# Swapping side chains on a nanobody against a DUF1436 protein

The starting design is a 121-residue nanobody that sits across loops, strands and helices of a DUF1436 family protein from Pasteurellaceae. All structures and effects of swaps here are computed, not measured.

Target: MSKSKNILIRKNKDVIVITYFLQGLLSMSDPEQKPIFLPVDVDDKVLGESVKEALLKSREIPLDEFYKIFNSGEVQLFSKKIEQQLQEHFGYKSRKAIYNTMDFLSVDMEEVFSIVPNHQDSLDGYTAVKKKDGTAIEFEYSLEISDEELGMKIREAFKYCTSIYRK

Starting binder: EVQLVESGGGLVQPGGSLRLSCAASGFTFKIFLDYWVRQAPGKGLEWVSLIDASTGRIKYPDSVKGRFTISRDNAKNTLYLQMNSLRPEDTAVYYCAKIVAVTDNEKYEYRGQGTLVTVSS

The predicted pose of the binder on its target:
Amino acid sequence: MSKSKNILIRKNKDVIVITYFLQGLLSMSDPEQKPIFLPVDVDDKVLGESVKEALLKSREIPLDEFYKIFNSGEVQLFSKKIEQQLQEHFGYKSRKAIYNTMDFLSVDMEEVFSIVPNHQDSLDGYTAVKKKDGTAIEFEYSLEISDEELGMKIREAFKYCTSIYRK
Amino acid sequence: EVQLVESGGGLVQPGGSLRLSCAASGFTFKIFLDYWVRQAPGKGLEWVSLIDASTGRIKYPDSVKGRFTISRDNAKNTLYLQMNSLRPEDTAVYYCAKIVAVTDNEKYEYRGQGTLVTVSS
Repeated sequence: MSKSKNILIRKNKDVIVITYFLQGLLSMSDPEQKPIFLPVDVDDKVLGESVKEALLKSREIPLDEFYKIFNSGEVQLFSKKIEQQLQEHFGYKSRKAIYNTMDFLSVDMEEVFSIVPNHQDSLDGYTAVKKKDGTAIEFEYSLEISDEELGMKIREAFKYCTSIYRK
Repeated sequence: EVQLVESGGGLVQPGGSLRLSCAASGFTFKIFLDYWVRQAPGKGLEWVSLIDASTGRIKYPDSVKGRFTISRDNAKNTLYLQMNSLRPEDTAVYYCAKIVAVTDNEKYEYRGQGTLVTVSS
């Protein structure tokens, strides 16, 4: 039985952030692994390699481990540490400055790579961008896709992201 | 006041069917996950079905795949679990649950009181 792996890719005008995920009842950041930080102009090959690495290091966890981590507050603290690092490195004066230009992609790996652009519906909140018929926009690619081509497809998919903070 | 109320449990013979309902009220939060978990006598919790609210994707573990069907009626604010081809090992208290966002960074689980399903001759 194949196991689905997933990650979140965040991109604003200054940085791309790729988070290693734990797959429980829902996906959440792995608080024991530092995110991958990339410049926004990173080569497509490096972007694709980093996405594949993050997917391979993402892992399923049992229900009892999920509840332990979910109820611990560690994921919230981890998220705040990332925001603090970005504020210190780039000089953002607020959380809003981090997120005003941010786009969010969900990426899954099971039988194919599945890339879902998201709509930002709050500062760090997101949901799948919907087509007119109410179904999600979803791009699927063979697991044999090259690193460079995957990086290109990731960059193209970001163009479909939307946000309540941008018109 | 947030409430989740399960109903539809009972005694059923092996091979039978039951439909569980979960009426939700008072939820003004963004929903991330709608799901069912169960607890058999003397055992831990086991998830049995879920809907990812952001994508609409539905998942089942192998133990119930093909026999159980989760569905949601948003107009009635009700989550369902259709259970077919029931087996004695499906005997458990069944809970509906939601994971919601109270704030951007804080997610919480709400779980109902449970409804007992007994599969026995």

Numbering runs sequentially along each chain, with no antibody scheme. Binder L33, Y35 and W47 surround target L25, while I99 in CDR3 rests against target L26, F66 and F70. Binder Y35, E109 and R111 hydrogen-bond to target Y67, and binder K30 and R57 form salt bridges with target D121 and E138, respectively.

## Step 1: L50I+E106L

Problem: Is L50I+E106L a good or bad idea for binding?

Solution: A bad idea; predicted binding drops. Originally, L50 in CDR2 grazes target L25, and E106 in CDR3 lies against target Q76. The variant has no reliable pose, so contacts cannot explain the loss. The start remains the running best.

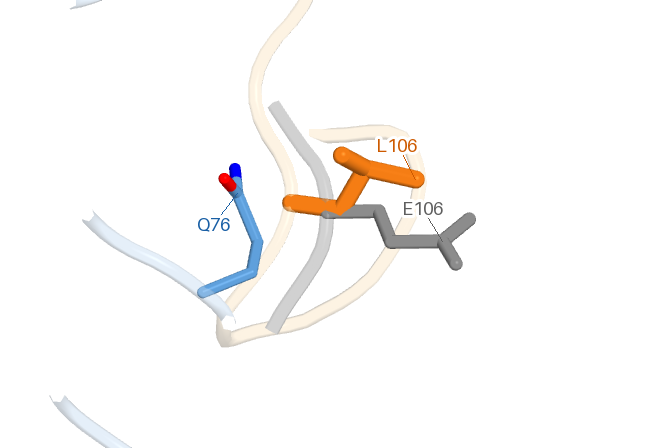
E106L near target Q76, with the old side chain gray, the new one orange and the target blue. Throughout, dashed lines are the polar contacts of just the one model drawn; a bond that most other predictions lack is treated as absent in the text.

## Step 2: E109W

Problem: Say we build in E109W. Gain, loss or no real change?

Solution: A predicted loss. E109 in CDR3 touches and hydrogen-bonds to target Y67. Tryptophan removes the acceptor and adds bulk, a plausible cause, though the variant cannot be placed with confidence.

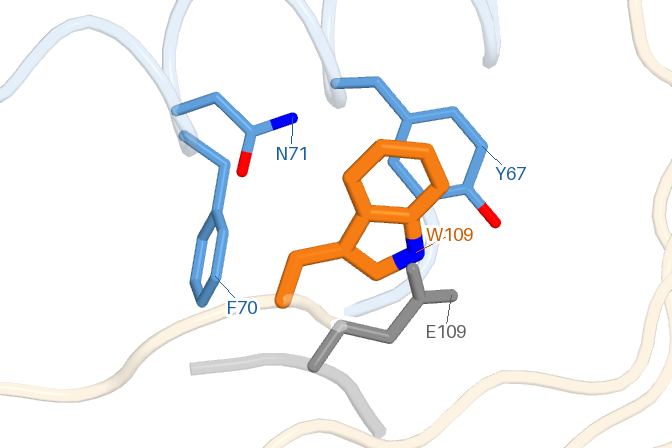
E109W beside target Y67, F70 and N71.

## Step 3: L33V+S54W+D104K

Problem: Does L33V+S54W+D104K outperform the running best?

Solution: No, it is predicted to underperform. Beforehand, L33 in CDR1 contacts target L25, the backbone of S54 in CDR2 hydrogen-bonds to target K130, and D104 in CDR3 brushes target R95 and D124. The new pose is uncertain, and no single swap can be blamed.

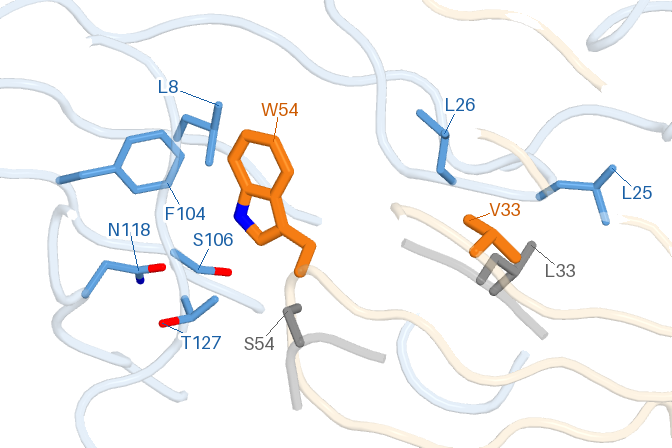
S54W and L33V, with target residues including L25, L26 and T127.

## Step 4: D104K+E109W

Problem: How about D104K+E109W: good idea or bad?

Solution: Bad; computed binding falls, and no dependable pose emerges. Lysine might be repelled by target R95, but E109W, which removes a hydrogen-bond partner of target Y67, already loses on its own.

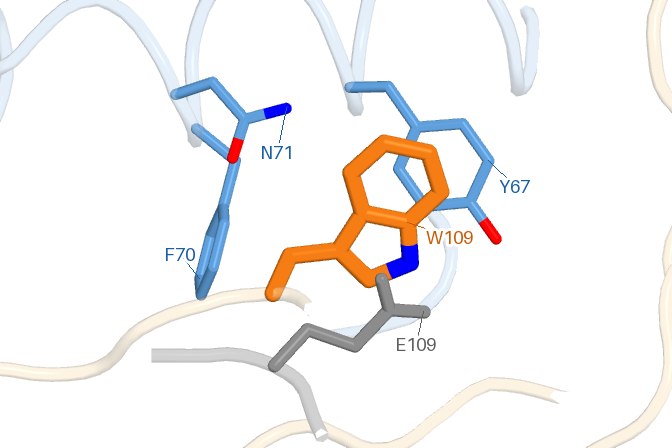
E109W with target Y67, F70 and N71.

## Step 5: Y35M+R57Y+D104N

Problem: Suppose we introduce Y35M+R57Y+D104N. Does binding gain, lose or hold?

Solution: It is predicted to lose. The swaps remove the CDR1 hydroxyl that bonds to target Y67, the CDR2 charge that pairs with target E138, and the CDR3 charge near target R95. Any could matter, and the pose is too uncertain to say more.

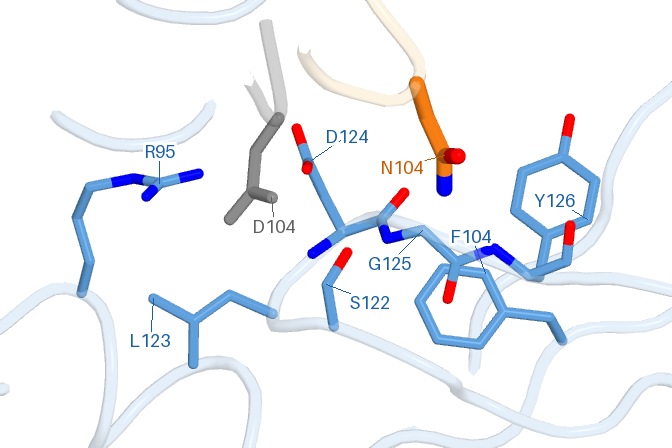
D104N, laid onto the earlier design's pose, near target R95, S122, L123 and D124.

## Step 6: Y108K

Problem: Does Y108K beat the running best?

Solution: Yes, by a wide predicted margin. Tyrosine and lysine at this CDR3 position both only graze target F70, so direct contacts do not explain it. The effect may be indirect: binder D104 now nestles against target D124 and hydrogen-bonds to the backbone of target L123 and D124. Y108K is carried forward.

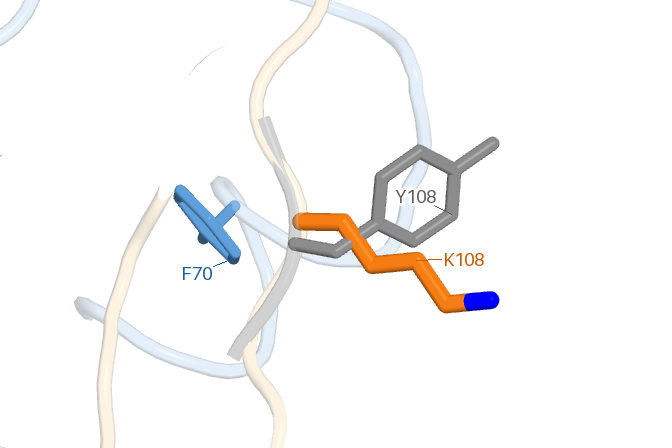
Y108K next to target F70.

## Step 7: L50R+K108W

Problem: Is L50R+K108W a good move or a bad one?

Solution: A bad one; predicted binding drops sharply. Binder R50 gains a hydrogen bond to the backbone of target L25, and binder W108 still only skims target F70. Binder R57 gains salt bridges with target D108 and E138, and the binder's N105 backbone bonds to target Q76. Yet binder D104 loses its hold on target L123 and D124, which may outweigh those additions.

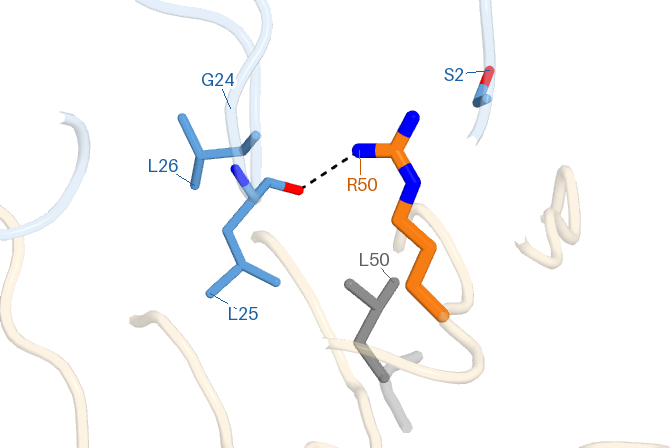
L50R near target S2, G24, L25 and L26.

## Step 8: T55N+N105R

Problem: Say we add T55N+N105R. Gain, loss or neither?

Solution: A predicted gain, and both swaps are kept. Where asparagine makes only glancing contacts, R105 in CDR3 forms a salt bridge with target E83 and lies along target K80 and R95. Its reach may compensate for those nearby like charges and for binder D104 losing its bond to target L123. N55 in CDR2 newly brushes target A128 and A136, and its share is unknown.

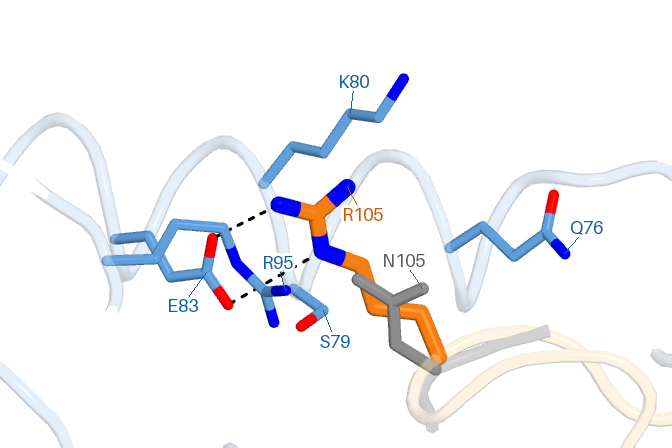
N105R among target Q76, S79, K80, E83 and R95.

## Step 9: D104S

Problem: Does D104S improve on the running best?

Solution: No, its modelled binding is far weaker. Binder D104 forms a salt bridge with target R95 and holds target D124 through packing and a backbone hydrogen bond. Serine manages just a hydrogen bond to R95, suggesting that this site needs aspartate's charge and reach.

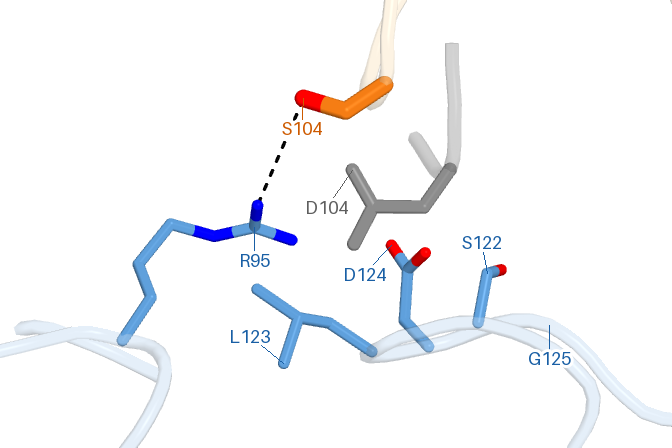
D104S beside target R95, S122, L123, D124 and G125.

## Step 10: F32L+A101R

Problem: F32L+A101R: good idea or bad?

Solution: Good; predicted affinity rises, and both swaps stay. In CDR1, L32 settles against target L26, which phenylalanine only grazes. In CDR3, an alanine with no steady contact becomes an arginine paired with target D121. Meanwhile, binder K30 loses contacts with target D121 and Y126, and binder K107 leaves target L26. Better nonpolar fit, the new salt bridge or both may be responsible.

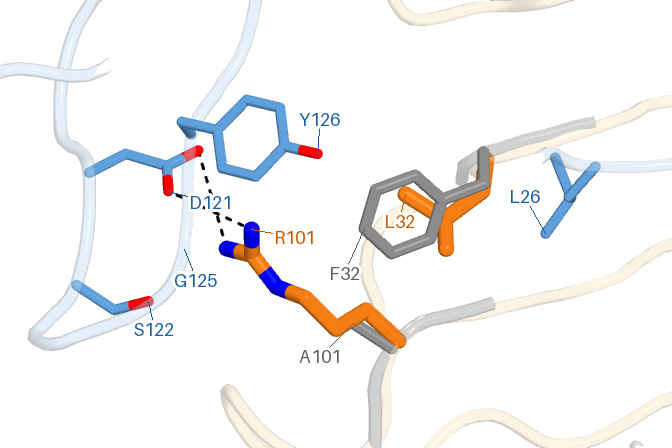
A101R and F32L with target L26, D121, S122, G125 and Y126.

## Step 11: L33F+R105Q

Problem: With L33F+R105Q built in, do we see a gain, a loss or no change?

Solution: A computed loss. Binder F33 keeps target L26 but gives up target L25, which binder L50 now contacts. Binder L32 and I99 lose target L26 and F66, respectively. Binder Q105 hydrogen-bonds to target E83, Y99 and D124 but lacks the salt bridge. Either disturbed packing or the missing charge pair could account for this.

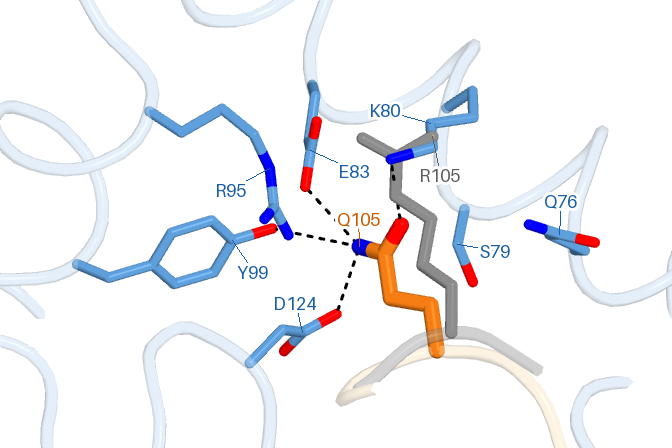
R105Q near target S79, E83, Y99 and D124.

## Step 12: L32H+D104T

Problem: Does L32H+D104T outdo the running best?

Solution: No, it is predicted to fall far short. Binder H32 still rests on target L26, but binder T104 scarcely reaches target R95 and D124, losing aspartate's salt bridge and hydrogen bond. Binder R101 switches from target D121 to D124, and binder R105 leaves target S79. Step 9 makes D104T the likelier cause, though histidine may contribute.

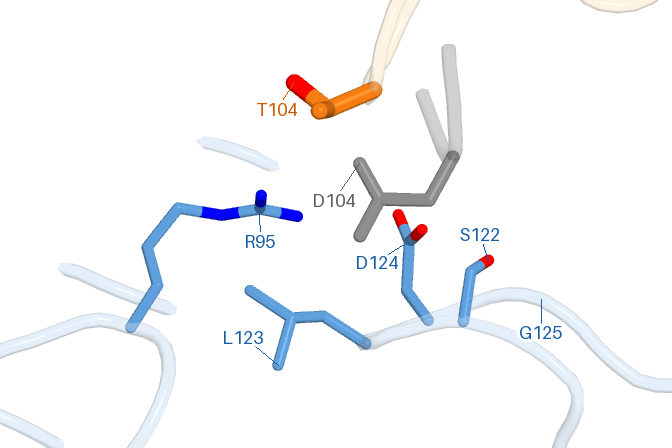
D104T beside target R95, S122, L123, D124 and G125.

## Step 13: Y35W

Problem: Is Y35W a good or bad idea?

Solution: Bad; expected binding weakens. Tryptophan in CDR1 presses against target L25 and Y67 but loses tyrosine's hydrogen bond to the latter. A larger ring apparently cannot replace a well-placed hydroxyl.

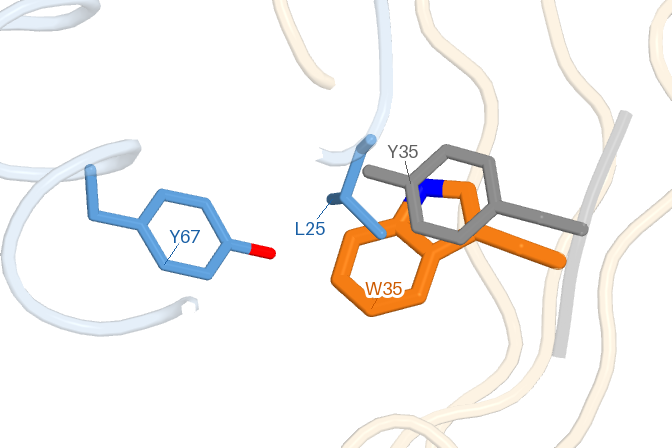
Y35W with target L25 and Y67.

## Step 14: L33K+K108L

Problem: Suppose we make L33K+K108L. Gain, loss or no real change?

Solution: A large predicted loss. Contacts explain little: binder K33 still lies on target L25 and L26, and binder L108 still grazes target F70, although binder L32 loses target L26. Placing a charge against leucines is probably costly, and removing lysine 108 may undo the benefit of step 6.

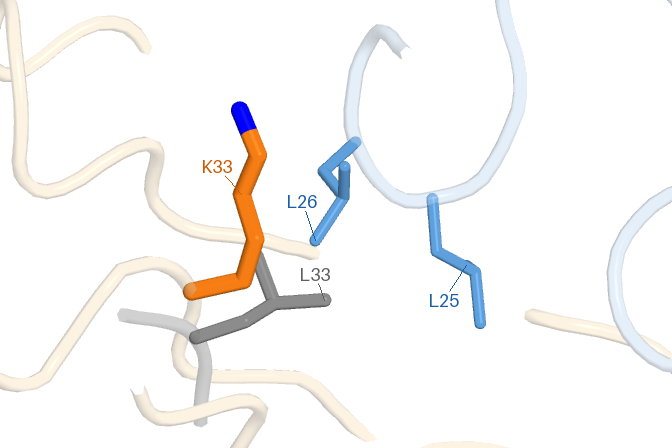
L33K against target L25 and L26.

## Step 15: S54D+R57K+R105Y

Problem: Does S54D+R57K+R105Y outperform the running best?

Solution: Yes, it is predicted to, and all three swaps are kept. In CDR2, a lightly touching serine becomes D54, which forms a salt bridge with target K130 and hydrogen-bonds to target T127 and the A128 backbone. Binder K57 loses arginine's bridge to target E138.

Binder Y105 spreads across target Q76, S79, K80, E83 and R95, hydrogen-bonding to the last two. It gives up a salt bridge but presumably relieves repulsion between positive charges. Binder D104 also gains a hydrogen bond to target S122. The swaps arrive together, so none earns sole credit.

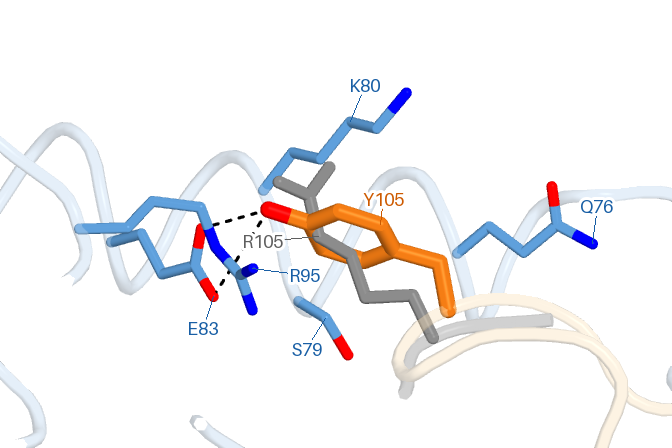
R105Y among target Q76, S79, K80, E83 and R95.

## What this target wants

The best design of the series comes from step 15 and carries F32L+S54D+T55N+R57K+A101R+N105Y+Y108K. Its interface is modelled with confidence, and its predicted binding is far better than the start's.

Final binder: EVQLVESGGGLVQPGGSLRLSCAASGFTFKILLDYWVRQAPGKGLEWVSLIDADNGKIKYPDSVKGRFTISRDNAKNTLYLQMNSLRPEDTAVYYCAKIVRVTDYEKKEYRGQGTLVTVSS

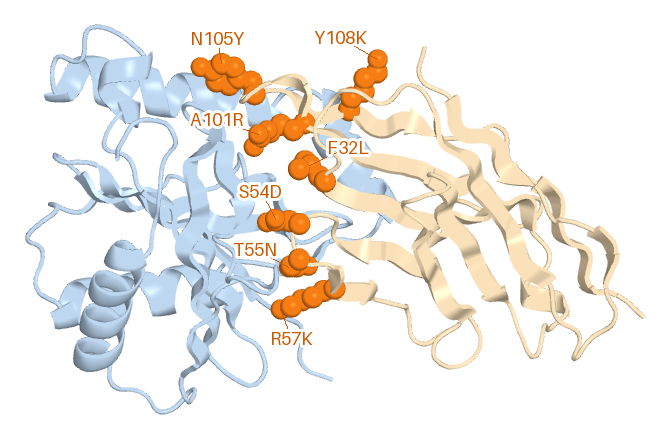
The final complex, with the target pale blue, the binder pale orange and side chains that differ from the start as orange spheres.

The predictions favor a nonpolar core, with binder L32, L33, Y35, W47 and I99 covering target L25, L26, F66 and F70, beside hydrogen bonds from binder Y35, E109 and R111 to target Y67.

Around that core, single swaps most strongly support aspartate at binder 104, linking target R95 and D124, and lysine at binder 108, which seems to act indirectly. Combined swaps suggest, less firmly, aspartate at 54 facing target K130, arginine at 101 facing target D121, and tyrosine at 105 on the mixed charges around target E83.

The predictions argue against replacing binder D104, putting tryptophan at 35 or 109 and, with less certainty, changing binder L33 or placing a hydrophobic side chain at 108.